The starting design is a 90-residue minibinder against a DUF306 domain-containing protein from Janthinobacterium. All structures and binding outcomes here are computed predictions, not laboratory measurements.

Target: MLHRLKYLLLAAAIAMAGGCAATSDSAKPDNGLAPQASLTNTYWKLTQLDGAPVTMAPQQEREVRITLSDDGKVTGFTGCNRVMGGYTLAGTALRFTQLAGTRMACPPPLMQLESAVLANLNSVTGYQLEGEKLILLKDGAPVARFESVYL

Starting design: MEELLEEVREEFEREVGDDAEVAVRHKDEPIAALLIDADAPKEKKEELLRRLRERLRAAGLKVEFLDSWIQPPDPGEDVAYWFVNLRVSQ

Co-folded model of the target and the binder:
């Protein structure tokens, strides 16, 4: 495992097992180890798209996800192809720019998922963070929901 | 533009096999983005980039370098990729 330093970050939350900490410290999320996630450098797994829950399709080998790097790049997986590009950020205003994707052919359900994911990302104008959840917004309306995954 | 860029992408990927992949954006400032294993030899990476640029130009496209970066491996993968973005135009 190349990422043993990730384990050190997770181990910092072990002390909560005793229940001795100040109870007013509701800053600790309910899974015991999940502080509010950062928008950048987080693996964001898609859980809802255009108001509908997302589950793995048959033949889908990887979950839909995005990661925003703090150098202004976004990368991800659409259910079929890699996607990459940039983003601009000003406060909670967020826009993806110059999105490009690889061109593998996939079964029709995965091509439909990819098309919907790309259209959704291209429509985004803002975001909201709630604990370990990312909500993407179009003109203030939620259009996608993600959850952070620590690997 | 779209058909021409797709023809170049398909021919290039057929020629180079697993050595590289090309991501594309067809509309609103079209892009060809080269993806190569970041650990590939420097000469190989430079050669593949040169070949892609040459094929794009031979197809009549103007090619402008935008940027490049290294993407760390996705979780569960062990390959980092060197990404090179090229703007293409007619």
């Amino acid at each position: 495992m190349l990422h043993r330093l990730k384990y050190l970050l997770l181990a910092a939350a072990i002390a909560m097992a005793g229940g001795c900490a100040a109870t007013s410290d509701s800053a600790k999320p309910d899974n015991g180890l999940a502080p509010q996630a950062s928008l950048t450098n987080t693996y964001w797994k898609l859980t809802q798209l255009d108001g509908a829950p997302v589950t793995m399709a048959p033949q889908q080998e990887r979950e839909v996800r995005i990661t925003l790097s703090d150098d202004g790049k976004v990368t991800g997986f659409t259910g079929c192809n890699r996607v990459m590009g940039g983003y601009t950020l000003a406060g909670t205003a967020l826009r993806f720019t110059q999105l490009a994707g690889t061109r593998m052919a996939c079964p029709p359900p995965l091509m439909q998922l990819e098309s919907a994911v790309l259209a959704n990302l291209n429509s985004v104008t803002g975001y909201q963070l709630e604990g370990e959840k990312l909500i993407l917004l179009k003109d203030g309306a939620p259009v996608a929901r993600f959850e952070s995954v620590y690997l | 533009m779209e058909e021409l860029l797709e023809e170049v992408r398909e021919e290039f990927e057929r020629e180079v096999g697993d050595d590289a992949e090309v991501a594309v954006r067809h509309k609103d400032e079209p892009i060809a983005a080269l993806l190569i294993d970041a650990d590939a030899p420097k000469e190989k990476k430079e050669e593949l980039l040169r070949r892609l640029r040459e094929r794009l130009r031979a197809a009549g496209l103007k090619v402008e370098f935008l940027d490049s970066w290294i993407q760390p491996p996705d979780p569960g993968e062990d390959v980092a990729y060197w990404f090179v973005n090229l703007r293409v135009s007619q």

The binder's first strand lies along a target loop running from Gln98 to Arg103, which it meets through Ala23, Val24 and Arg25. From the first helix, binder Glu6 reaches target Arg103. Binder Leu35 and Phe83 rest on target Met84, while binder Asp67 and Trp69 meet target Lys73. The binder loop from Asp74 to Glu77 faces target Arg62, Arg65 and Arg82. Each variant is made from and compared with the parent, meaning the best design so far.

The first variant is L66V+E77R. Binder Leu66, in the third strand, only grazes target Gln98, while Glu77 forms salt bridges with target Arg62 and Arg82. Judged against the parent, the variant's predicted hold is far looser. No reliable bound arrangement emerges. Placing a positive charge beside these arginines probably turns attraction into repulsion, though L66V may share the blame.

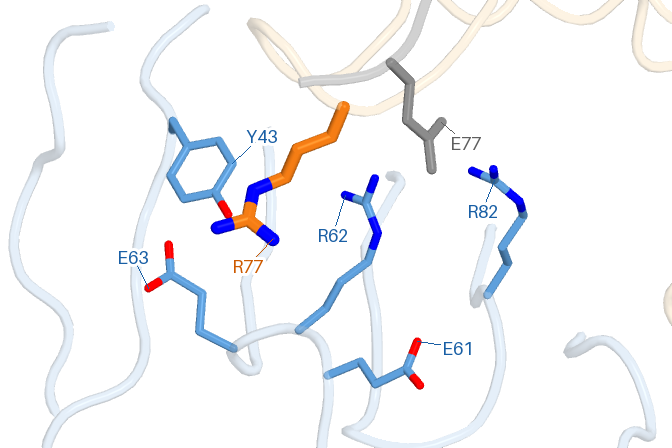
E77R is overlaid on the parent's pose near target Arg62 and Arg82, with the old side chain gray, the new one orange and target residues blue. Dashes in these pictures mark polar contacts in a single prediction; only those that persist from model to model count as bonds in the text.

A23F enlarges a first-strand alanine that nestles against target Met84, Ala100, Gly101 and Thr102. The mutation is predicted to be highly detrimental to binding. The binder can no longer be placed with confidence, which suggests that a space suited to a methyl group cannot take a ring.

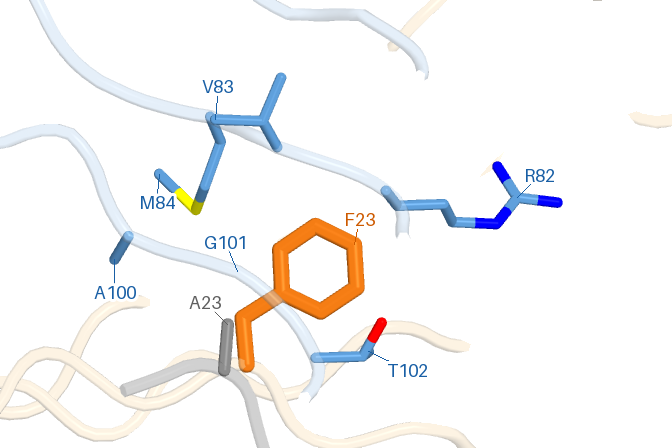
A23F is shown among target Met84, Ala100, Gly101 and Thr102.

D74S replaces a loop aspartate that lies against target Arg65 and pairs with its charge and that of Arg82. The variant shows poorer predicted binding. Its position on the target is uncertain. Serine can form hydrogen bonds but not salt bridges, so the missing charge is a likely cause.

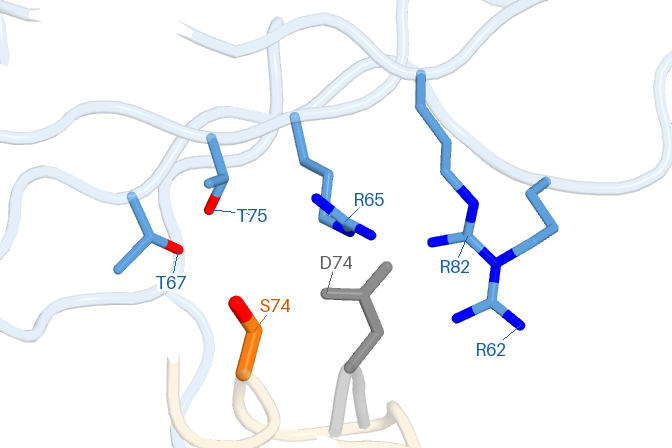
D74S is shown near target Arg62, Arg65 and Arg82.

V24F alters a first-strand valine that touches target Arg103 and shares a backbone hydrogen bond with target Gly101. It yields a binder expected to grip much less firmly than the parent. No dependable complex is obtained. Phenylalanine offers the same backbone groups, but its bulk may keep them from lining up with the target loop.

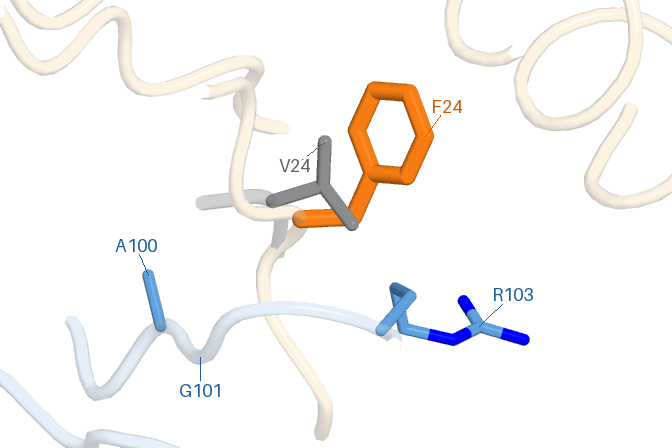
V24F appears beside target Ala100, Gly101 and Arg103.

L35V shortens a second-strand leucine that rests on target Met84. With it in place, the target is predicted to be engaged about as well as before, and the parent is kept. The valine only brushes target Arg82 and Met84, while binder Phe83 gains contact with Arg82. Leucine's full reach seems dispensable here.

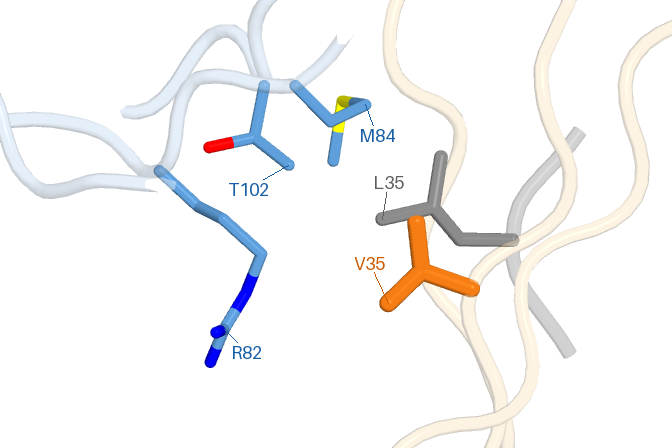
L35V is shown with target Arg82, Met84 and Thr102.

R87Y changes a fourth-strand arginine that makes only glancing contact with target Gln98. The variant's computed hold is much looser than the parent's. It has no trustworthy docked position, and the faint original contact does not explain so large a loss.

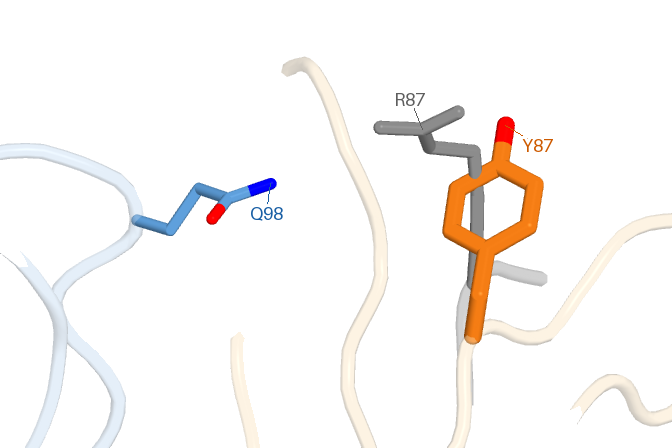
R87Y appears next to target Gln98.

G76D adds a side chain at a loop glycine that has no consistent target contact. The mutation is predicted to benefit binding, and this variant becomes the parent. Asp76 forms a salt bridge with target Arg62. The arginine-rich patch apparently has positive charge to spare for another carboxylate.

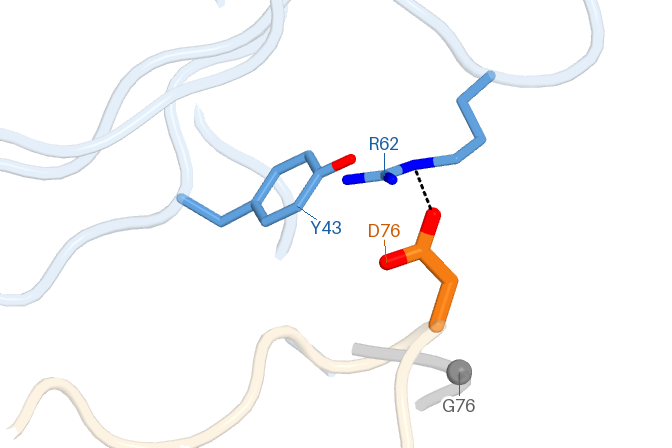
G76D is shown with target Tyr43 and Arg62.

D28G removes the side chain of an aspartate in another binder loop, also without a regular partner on the target. The variant shows far poorer predicted binding. No convincing complex forms, and the contacts offer no explanation. Glycine's flexibility might unsettle the binder's own loop.

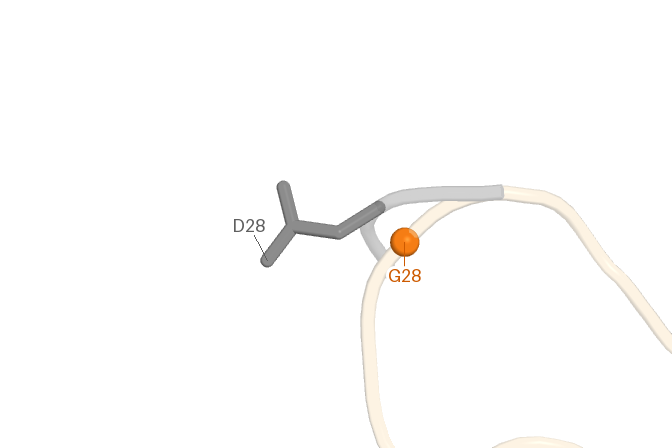
D28G is shown with no target residue close enough to be drawn.

E6D shortens the first-helix glutamate that lies against target Arg103 and forms a salt bridge with it. The resulting binder is expected to grip less firmly than the parent. Asp6 makes no lasting target contact. The charge is unchanged, so the shorter reach probably makes the pairing harder to maintain.

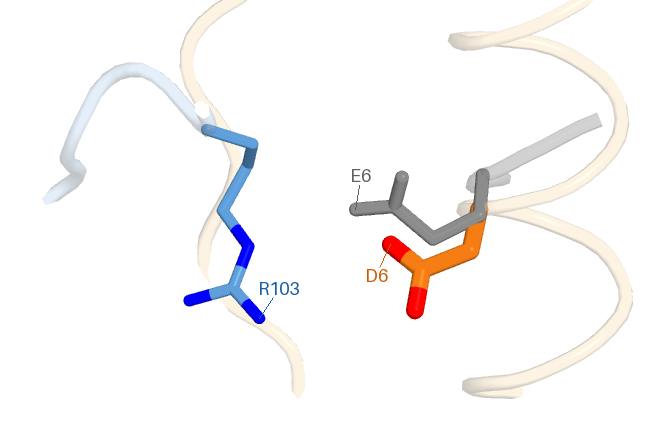
E6D is shown with target Arg103.

D28G+N85F combines the loop mutation with replacement of a fourth-strand asparagine; neither original residue consistently touches the target. With both in place, the target is predicted to be engaged far better, and both pass into the new parent. Gly28 still has no steady contact, but Phe85 settles onto target Met84, Gly85 and Ala100. Since D28G alone fares badly in the same parent, the gain can be traced to N85F. Its ring probably covers a largely nonpolar surface that asparagine leaves unused.

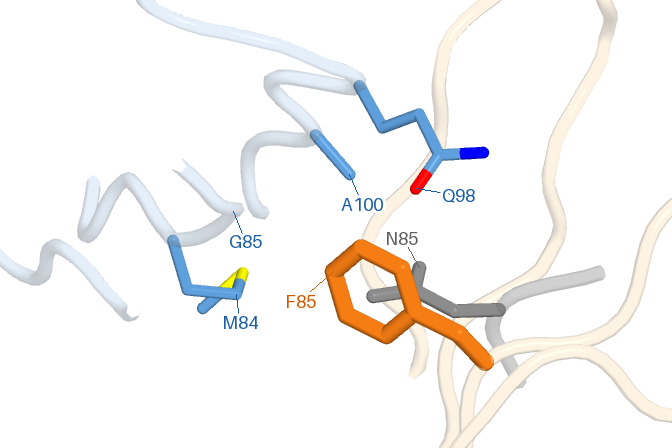
N85F appears with target Met84, Gly85, Gln98 and Ala100.

Y81M replaces a fourth-strand tyrosine that leans on target Arg82. The variant's predicted hold is firmer, and it becomes the parent. Met81 itself has no persistent target contact. However, binder Glu21 gains a salt bridge with target Arg82, binder Asp76 touches that same arginine, and binder Arg25 hydrogen-bonds to target Asn122. Meanwhile, binder Glu77 loses its bridge to target Arg62, and binder Phe83 leaves target Thr75. Removing the ring may free Arg82 to meet acidic partners.

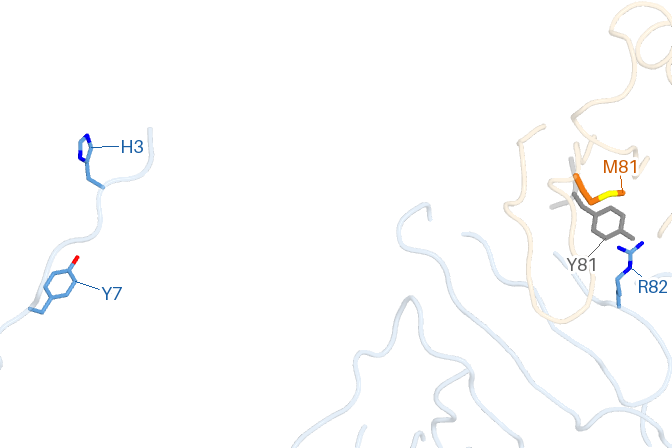
Y81M is shown with target His3, Tyr7 and Arg82.

F85R exchanges the ring now lying on target Met84, Gly85, Gln98 and Ala100 for a charged side chain. It is predicted to be strongly detrimental relative to the parent. The binder shifts, and its Arg85 hydrogen-bonds to the backbone of target Gln98 but sits near the like charge of target Lys73. Among other rearrangements, binder Asp76 loses its bridge to target Arg62. Lost packing and repulsion plausibly outweigh the new contacts.

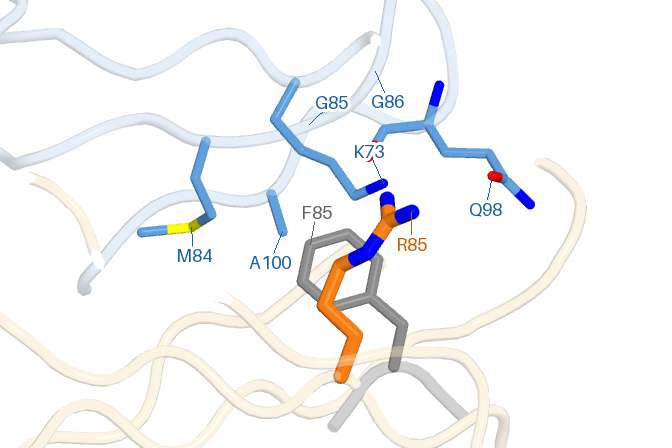
F85R is shown near target Lys73, Met84 and Gln98.

W69D+D76Q alters third-strand Trp69, which rests against target Lys73, and loop Asp76, which now bridges to target Arg62 and Arg65 and touches Phe77 and Arg82. The variant shows much poorer computed binding. Its placement is unresolved. Losing the tryptophan's broad surface or the loop's charge could each be responsible.

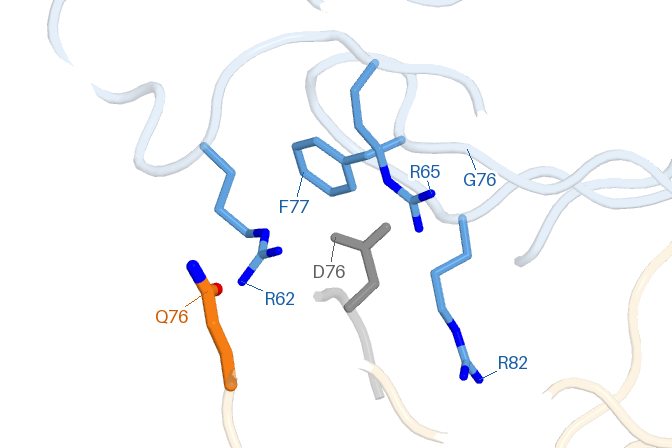
D76Q is overlaid on the parent's pose near target Arg62, Arg65, Phe77 and Arg82.

I31M+F83Y changes second-strand Ile31, which contacts target Gln98, and fourth-strand Phe83, which contacts target Met84. It yields a binder predicted to grip far less firmly. No clear binding mode is found. The added hydroxyl may be awkward to bury, or flexible methionine may pack less well than isoleucine; the effects cannot be separated.

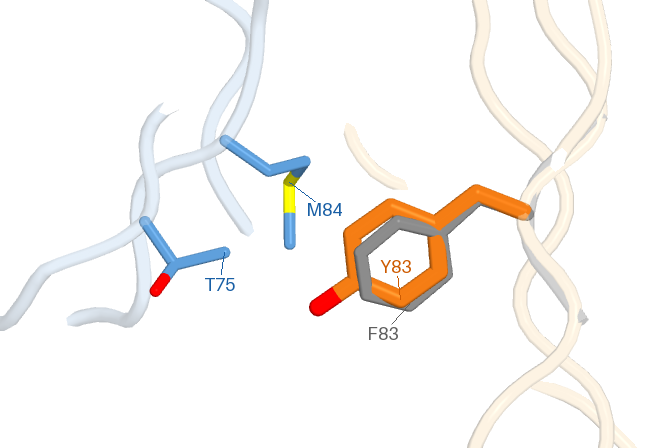
F83Y is overlaid on the parent's pose beside target Thr75 and Met84.

A23L+P75D replaces the alanine tucked against target Met84 and Ala100 through Thr102, along with a loop proline touching target Tyr43 and Leu151. With these mutations, modelled engagement is far worse than the parent's. The binder finds no reliable seat. Crowding at position 23 would agree with A23F, although losing proline's rigidity and packing may also matter.

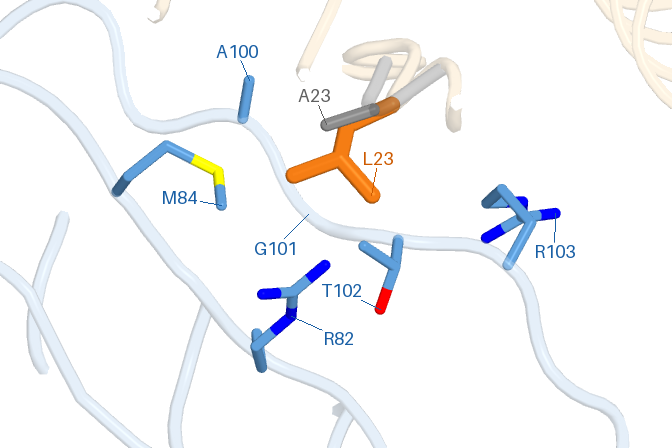
A23L is overlaid on the parent's pose among target Met84, Ala100, Gly101 and Thr102.

E6D+F85N shortens the partner of target Arg103 and returns the ring on the target's Met84 patch to asparagine. The variant's predicted hold is far looser. Asp6 keeps the salt bridge this time, but Asn85 has no stable contact. Binder Arg25 also lets go of target Leu99 and Ala100, while binder His26 and Asp76 gain contacts elsewhere. Given the earlier variants, the missing ring is probably the larger cost.

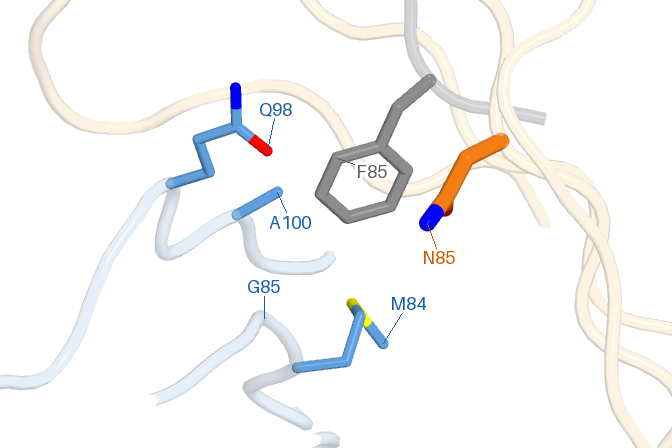
F85N appears with target Met84, Gly85, Gln98 and Ala100.

D74S+F85M changes the aspartate paired with target Arg65 and the ring spanning target Met84, Gly85, Gln98 and Ala100. Together they are expected to be very detrimental to binding. Ser74 hydrogen-bonds to Arg65, and Met85 reaches only Met84. Binder Arg25 loses its hydrogen bonds to target Leu99 and Asn122, and contacts along the acidic loop rearrange. Methionine seems a poor substitute for a flat ring, though D74S is already unfavorable alone.

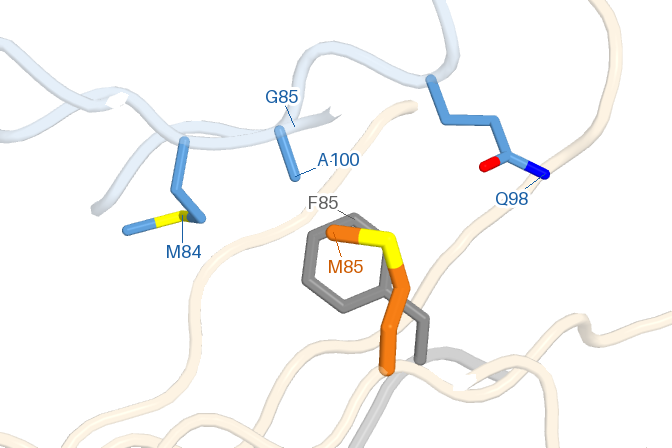
F85M is shown beside target Met84, Gly85, Gln98 and Ala100.

D74E lengthens that same partner of target Arg65 while keeping its charge. The variant shows poorer predicted binding than the parent. Glu74 retains the salt bridge and adds a hydrogen bond to target Thr75, and binder Glu77 regains target Arg62. However, the contacts that binder Glu21, Arg25 and Asp76 gained with Y81M disappear. The extra length may disturb the surrounding network.

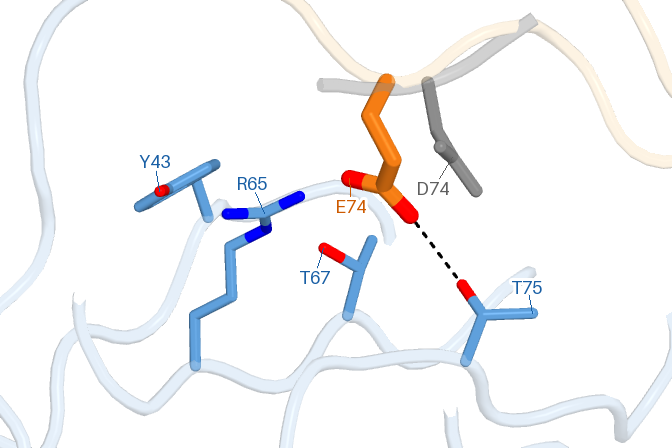
D74E is shown near target Arg65 and Thr75.

The best design is therefore D28G+G76D+Y81M+N85F. It has a confidently modelled interface and is predicted to bind far better than the starting design.

Final design: MEELLEEVREEFEREVGDDAEVAVRHKGEPIAALLIDADAPKEKKEELLRRLRERLRAAGLKVEFLDSWIQPPDPDEDVAMWFVFLRVSQ

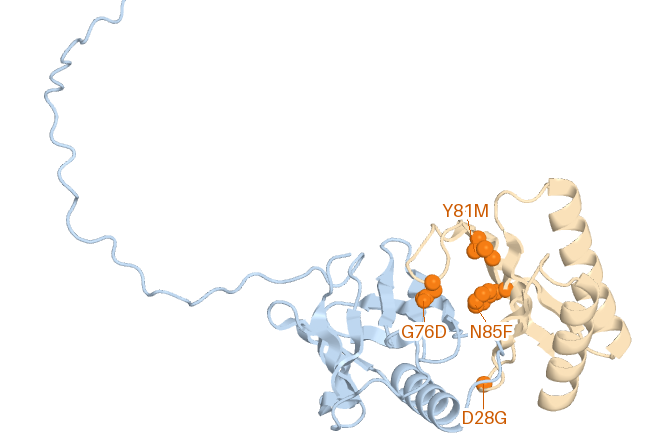
The final complex is shown with the target pale blue, the binder pale orange and the side chains that differ from the start as orange spheres.

For this target, the predictions favor a binder strand fitted closely against the loop from Gln98 to Arg103. That means small Ala23, compact Val24 with its backbone bond to target Gly101, and Arg25 reaching target Leu99 and Asn122. At binder position 6, glutamate is preferred to aspartate opposite target Arg103. Around target Met84, they favor nonpolar cover, above all phenylalanine at binder position 85, while position 35 accepts leucine or valine. Opposite target Arg62, Arg65 and Arg82, they favor the acidic binder residues Asp74, Asp76 and Glu77, joined by Glu21, with methionine rather than tyrosine at position 81.

The predictions argue against bulk at binder positions 23 and 24, polar or positive replacements for Phe85, lengthening Asp74, and removing or reversing the loop's negative charge. Binder Ile31, Trp69, Pro75 and Phe83 are sensible to keep, though, like Glu77, they are tested only in paired mutations. Even residues with little target contact deserve care, as the predicted losses from R87Y and from D28G alone show.